Client: The target is a DUF2200 domain-containing protein from Bullifex. Its sequence: MDMEKLFNFKLSKIYPLLVAKAQKKNRSEEEVIACIIWLTGYDEEKIKNILLSDITYKDFFVNAPCMNEKRYLVKGSICGIKIEAIEDPIYKDIRILDKLIDDLAKGKSLEKLLP

The starting minibinder: MSELEERLLEEFLEFLRERFPAMGIELSEEEIRILVKDIREMIEILKMMGVNSEEEMREILKYVAKGYSERYIKIEREFEREEEEEEEEEEEHQ

What site does it cover?

Consultant: A mostly helical surface with a hydrophobic patch bordered by lysines. The binder's second helix covers target Phe9, Ile14 and Leu17 and forms salt bridges to Lys5 and Lys13, while its third helix lies against target Ala20, Lys21 and Lys24. All structures and binding effects here are inferred by computation, not measured.

Client: How does a candidate with D38K and E44D in helix two and E56R in helix three fare?

Consultant: It scores far below the start, our reference until something beats it. Binder Asp44 keeps the salt bridge to target Lys5, but the charge reversals remove those to Lys13 and Lys24. Binder Arg56 pairs with target Asp102, yet sits near Lys21. Facing lysines with positive charges is probably costly.

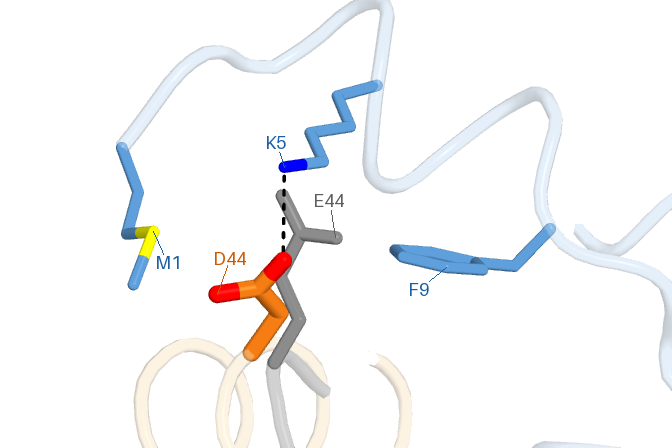
E44D beside target Met1, Lys5 and Phe9, with the old side chain gray, the new one orange and target residues blue. Each close-up shows one of several predicted models, with close polar atoms joined by dashes; the text goes by what most predictions agree on, which may be fewer bonds.

Client: What about M42L and M49W in helix two, with G50F in the following loop?

Consultant: The modelled interaction gets weaker. Binder Trp49 leaves target Leu17 and reaches Ile14, Arg95 and Asp98. Binder Leu42 and Phe50 add packing on target Lys13 and Lys21, respectively. These gains leave the decline unexplained.

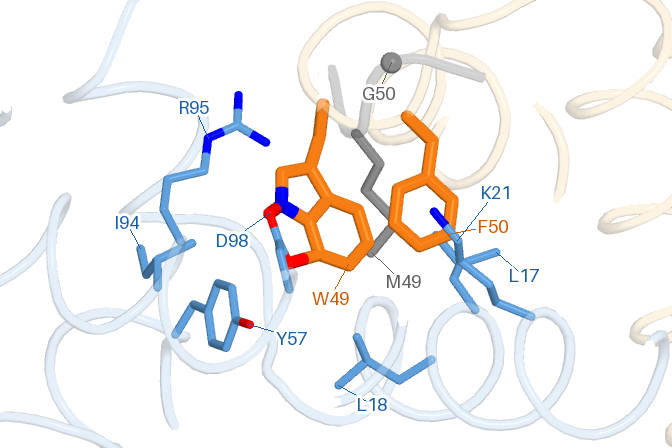
M49W and G50F with target Leu17, Leu18, Lys21, Arg95 and Asp98.

Client: And E41K in helix two, with E59M and Y63F in helix three?

Consultant: This scores below the reference. Binder Phe63 retains the tyrosine's contacts and Lys41 rests on target Phe9. Binder Met59 touches target Lys24 but cannot form glutamate's salt bridge, a plausible cost.

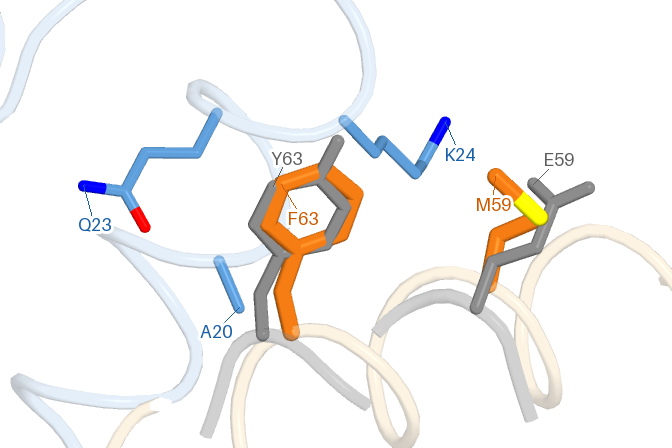
Y63F and E59M with target Ala20, Gln23 and Lys24.

Client: What do E56D and I60Y do in helix three?

Consultant: The score is essentially unchanged. Binder Tyr60 adds target Ala20 to its contacts with Lys21 and Lys24, while the shorter binder Asp56 loses the salt bridge to target Lys24. Gain and loss may cancel.

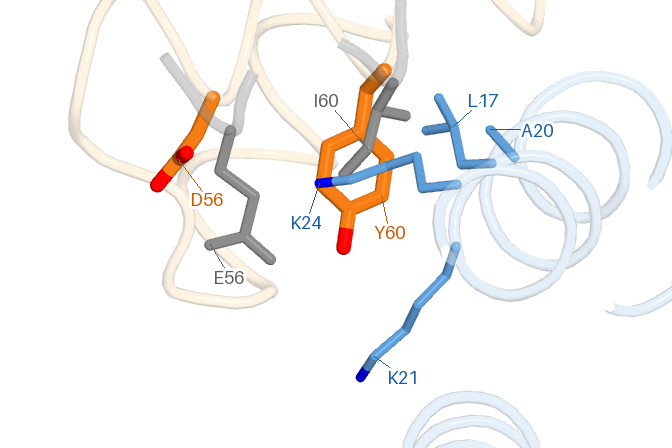
I60Y and E56D with target Ala20, Lys21 and Lys24.

Client: Suppose helix two takes D38W, E41D and E44T.

Consultant: That comes out about level with the reference. Binder Trp38 and Thr44 keep their packing but lose salt bridges to target Lys13 and Lys5. Binder Asp41 takes over the pairing with target Lys13, perhaps compensating.

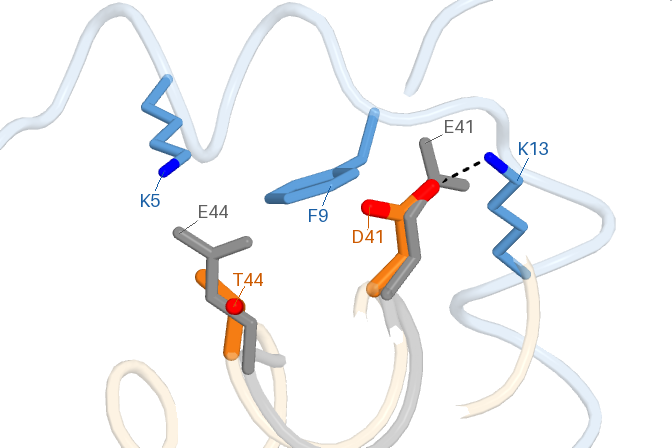
E44T and E41D with target Lys5, Phe9 and Lys13.

Client: What if I60Y comes with M49G?

Consultant: The modelled interaction holds steady. Glycine gives up methionine's packing on target Leu17 and Leu18, while binder Tyr60 covers the same lysines as isoleucine. The lost packing may be dispensable, or offset by other changes.

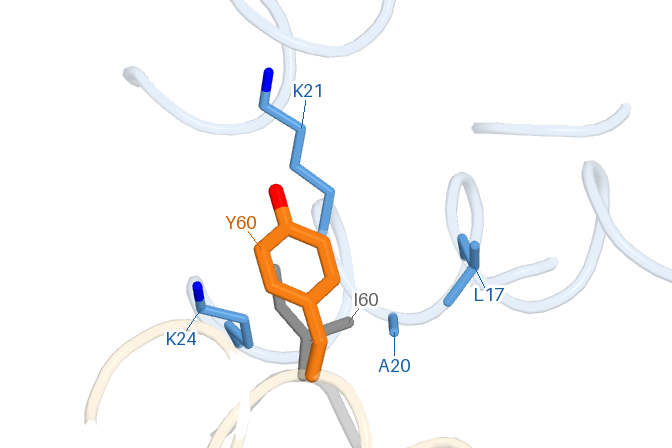
I60Y with target Leu17, Ala20, Lys21 and Lys24.

Client: How about E41K, I45M and E59D?

Consultant: The candidate scores below the reference. Binder Met45, on helix two, covers the hydrophobic patch as isoleucine does, but target Lys24 loses its salt bridges to binder positions 56 and 59. Aspartate at 59 may be too short.

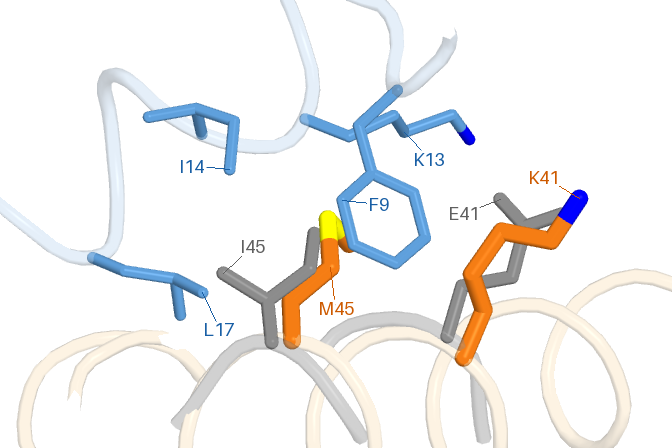
I45M and E41K with target Phe9, Lys13, Ile14 and Leu17.

Client: And I45V with M49F?

Consultant: Together they weaken the modelled interaction. The smaller binder Val45 no longer reaches target Lys13, and binder Phe49 leaves target Leu17 and Leu18 for Asp98, probably a poor partner for a nonpolar ring. The start remains the reference.

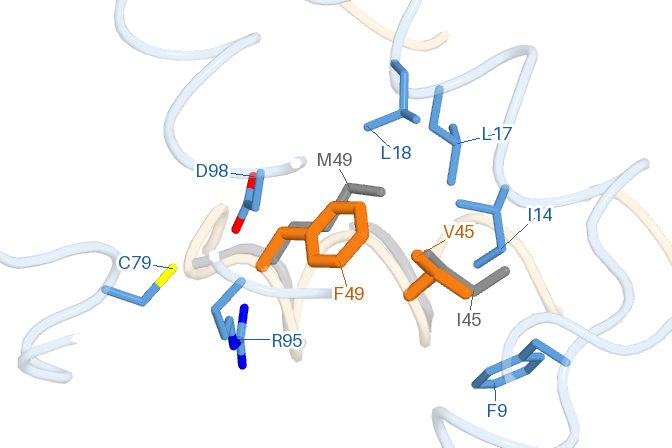
M49F and I45V with target Phe9, Ile14, Leu17, Leu18 and Asp98.

Client: What happens with G67W and R71K in helix three?

Consultant: This scores above the reference and replaces it, so both replacements carry forward. Glycine makes no lasting contact, whereas binder Trp67 lies against target Pro16, and aromatic rings often pack well on proline. Position 71 has no stable contact either way, making tryptophan the likelier contributor, though it is not isolated.

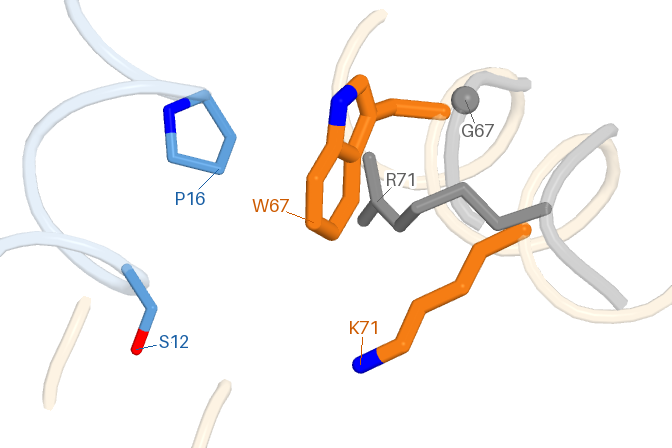
G67W and R71K with target Ser12 and Pro16.

Client: From there, what about M42I, E44D and E59R?

Consultant: The modelled interaction gets weaker. Binder Ile42 keeps target Leu17 but loses methionine's reach to Lys13 and Pro16. Binder Asp44 and Arg59 forfeit salt bridges to target Lys5 and Lys24. New polar contacts, including the arginine's hydrogen bond to the backbone of target Ala20, apparently fail to compensate.

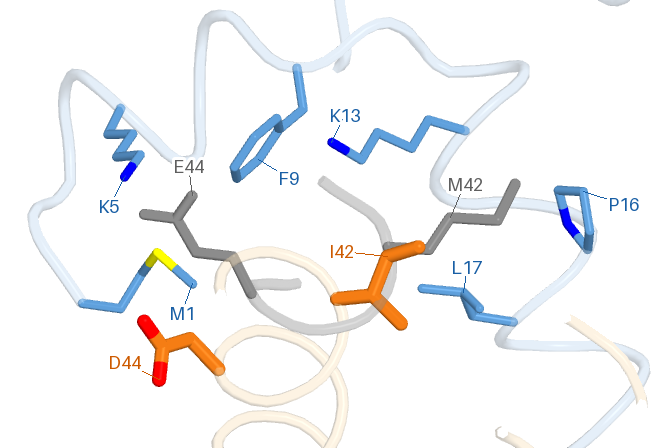
M42I and E44D with target Lys5, Phe9, Lys13, Pro16 and Leu17.

Client: And I45V and E59M, with V64N in helix three?

Consultant: That scores far below the reference. Binder Val45 loses target Lys13 and Ile14, and binder Met59 lacks the salt bridge to target Lys24. Binder Asn64 hydrogen-bonds to the backbone of target Pro16, but burying a polar amide beside Leu17 may be unfavorable.

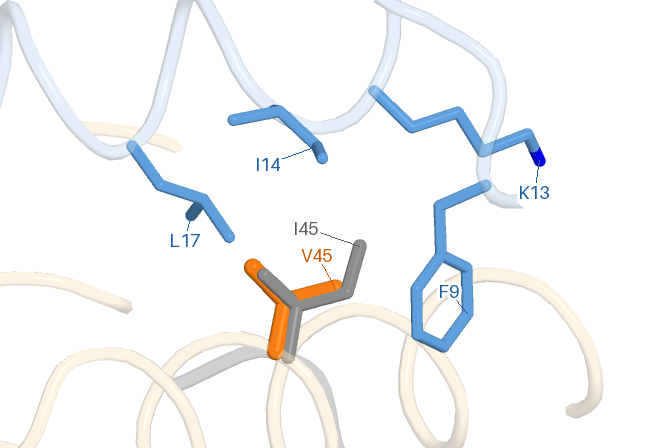
I45V with target Phe9, Lys13, Ile14 and Leu17.

Client: How do I60Y, Y63I and Y68L fare, all in helix three?

Consultant: They score below the reference. Binder Tyr60 gains target Ala20, but binder Ile63 loses the ring's contact with target Gln23, and position 68 loses a glancing touch on target Lys13. Removing those aromatic rings may outweigh adding one.

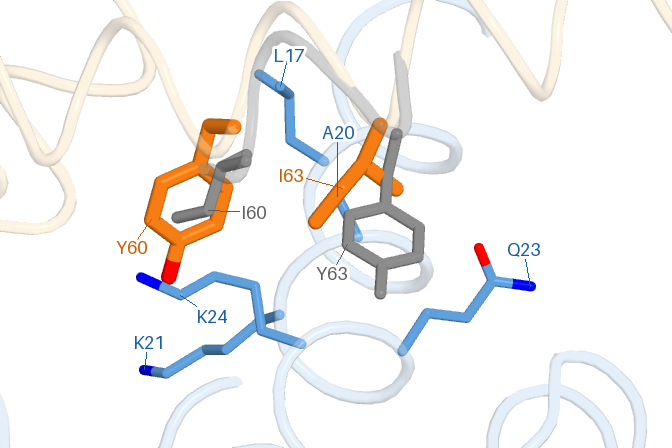
I60Y and Y63I with target Ala20, Lys21, Gln23 and Lys24.

Client: What about E44L with I60V?

Consultant: The result is a weaker modelled interaction. Binder Leu44 cannot pair with target Lys5 and only grazes Phe9, while the smaller binder Val60 keeps target Lys21 but loses Lys24. Either loss could matter.

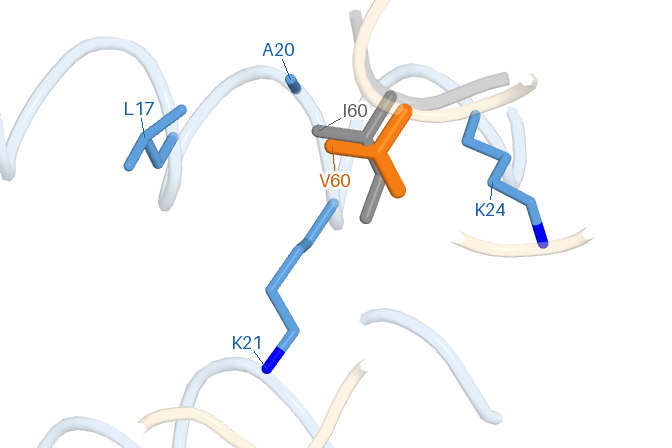
I60V with target Leu17, Ala20, Lys21 and Lys24.

Client: And E41H with V64L?

Consultant: This candidate scores far below the reference. Binder His41 touches target Phe9 as glutamate does, and binder Leu64 packs against target Pro16 and Leu17, which valine merely brushes. The contacts do not explain the drop, though crowding or the lost negative charge might.

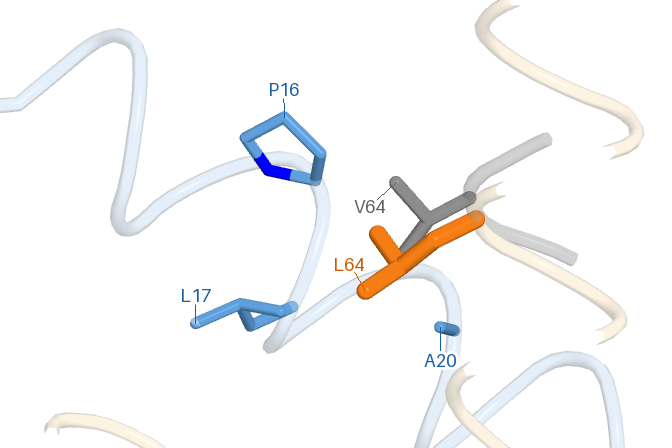
V64L with target Pro16, Leu17 and Ala20.

Client: What about L13R in helix one, G24D in a loop and M48F in helix two?

Consultant: There is no appreciable change, so none is kept. Binder Phe48 preserves methionine's contacts with target Met1, Leu6, Phe9 and Arg95 and adds Asp2. The other two positions make no lasting target contact.

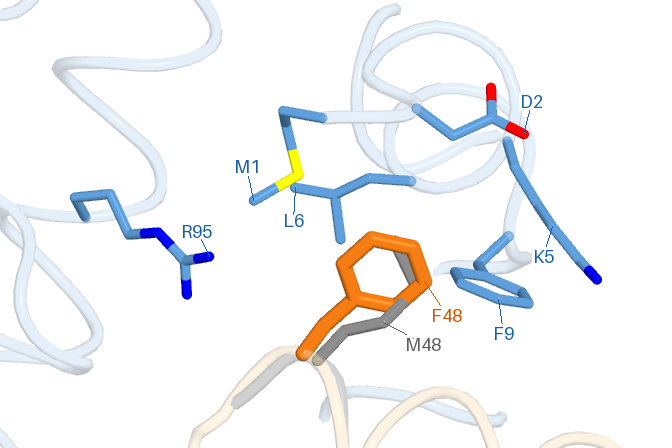
M48F with target Met1, Asp2, Leu6, Phe9 and Arg95.

Client: And D38E and L46I in helix two, with V51I in the following loop?

Consultant: The modelled interaction gets weaker. Binder Glu38 still pairs with target Lys13, binder Ile46 still meets target Leu17, and binder Ile51 makes fuller contact with target Lys21. Nothing in these contacts accounts for it.

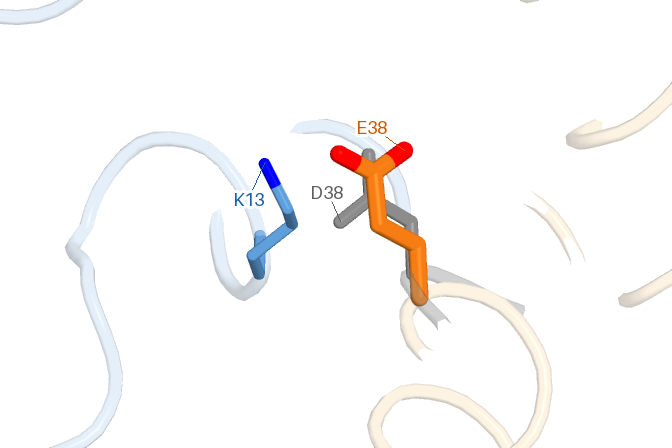
D38E with target Lys13.

Client: Suppose M48F comes with E6R in helix one and E70R in helix three.

Consultant: It scores above the reference, and all three replacements carry forward. Binder Phe48 adds target Asp2 and Lys5 to methionine's contacts, while neither arginine touches the target consistently. Since the other M48F candidate is level, the charge changes may contribute.

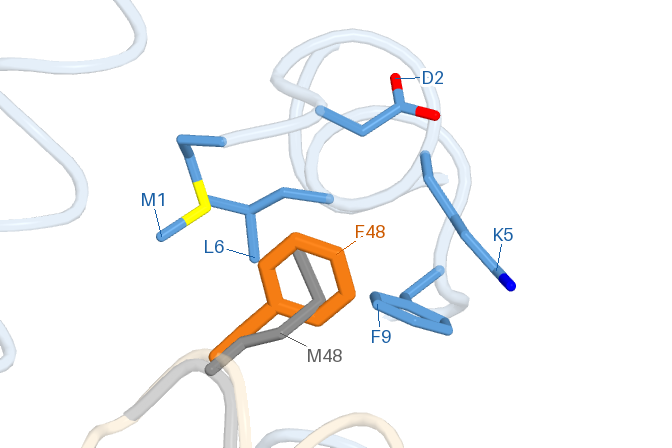
M48F with target Met1, Asp2, Lys5, Leu6 and Phe9.

Client: What about P21K in helix one, with I60Y and K74E in helix three?

Consultant: The modelled interaction gets stronger, making this the reference. Binder Tyr60 spans target Ala20, Lys21 and Lys24, where isoleucine in the preceding reference meets only Lys21. K74E removes a positive charge near target Lys48, and position 21 of the binder has no stable contact. Other I60Y candidates bring no gain, so relieved repulsion may be part of the reason.

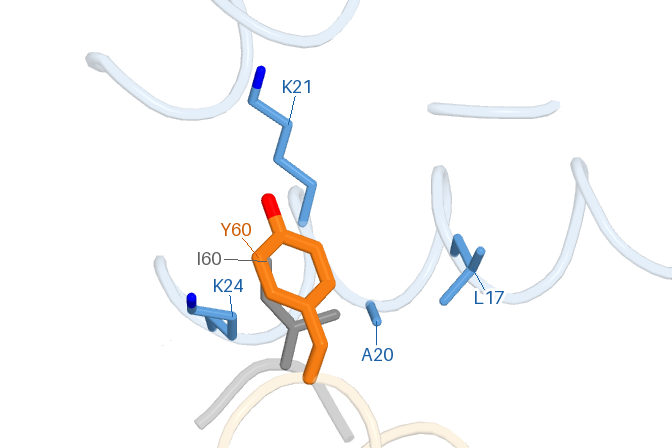
I60Y with target Leu17, Ala20, Lys21 and Lys24.

Client: Which design is best overall?

Consultant: That one, carrying E6R, P21K, M48F, I60Y, G67W, E70R, R71K and K74E. It scores far above the start, with a confidently predicted interface. Its sequence: MSELERRLLEEFLEFLRERFKAMGIELSEEEIRILVKDIREMIEILKFMGVNSEEEMREYLKYVAKWYSRKYIEIEREFEREEEEEEEEEEEHQ

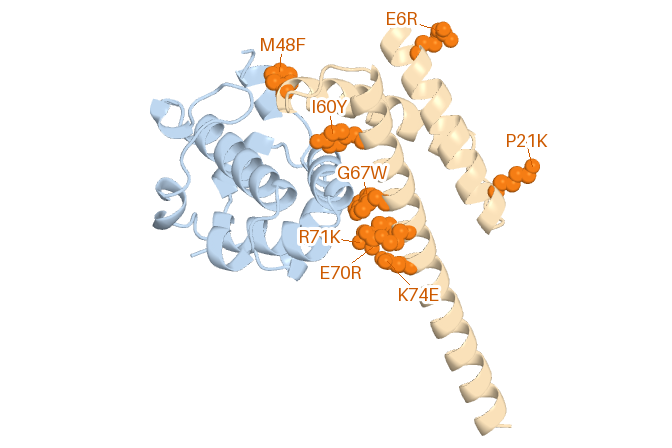
The final complex, with the target pale blue, the binder pale orange and side chains that differ from the start as orange spheres.

Client: What does this target want from a binder?

Consultant: The predictions favor a hydrophobic center edged with complementary charges, although grouped replacements leave individual roles uncertain. On helix two, binder Met42, Ile45, Leu46 and Phe48 cover the patch around target Phe9 and Leu17. On helix three, aromatic Tyr60 and Tyr63 lie over target Ala20 and Lys24, and binder Trp67 covers target Pro16.

Around these, binder Asp38 pairs with target Lys13, binder Glu44 with target Lys5, and binder Glu56 and Glu59 with target Lys24. In the final model, target Glu29 takes a hydrogen bond from binder Trp67 and salt bridges from Arg70 and Lys71.

The predictions lean against positive charges facing the target's lysines, giving up glutamate at binder position 59, shrinking 45 to valine, placing large aromatics at 49, and exchanging valine at 64 for leucine or asparagine.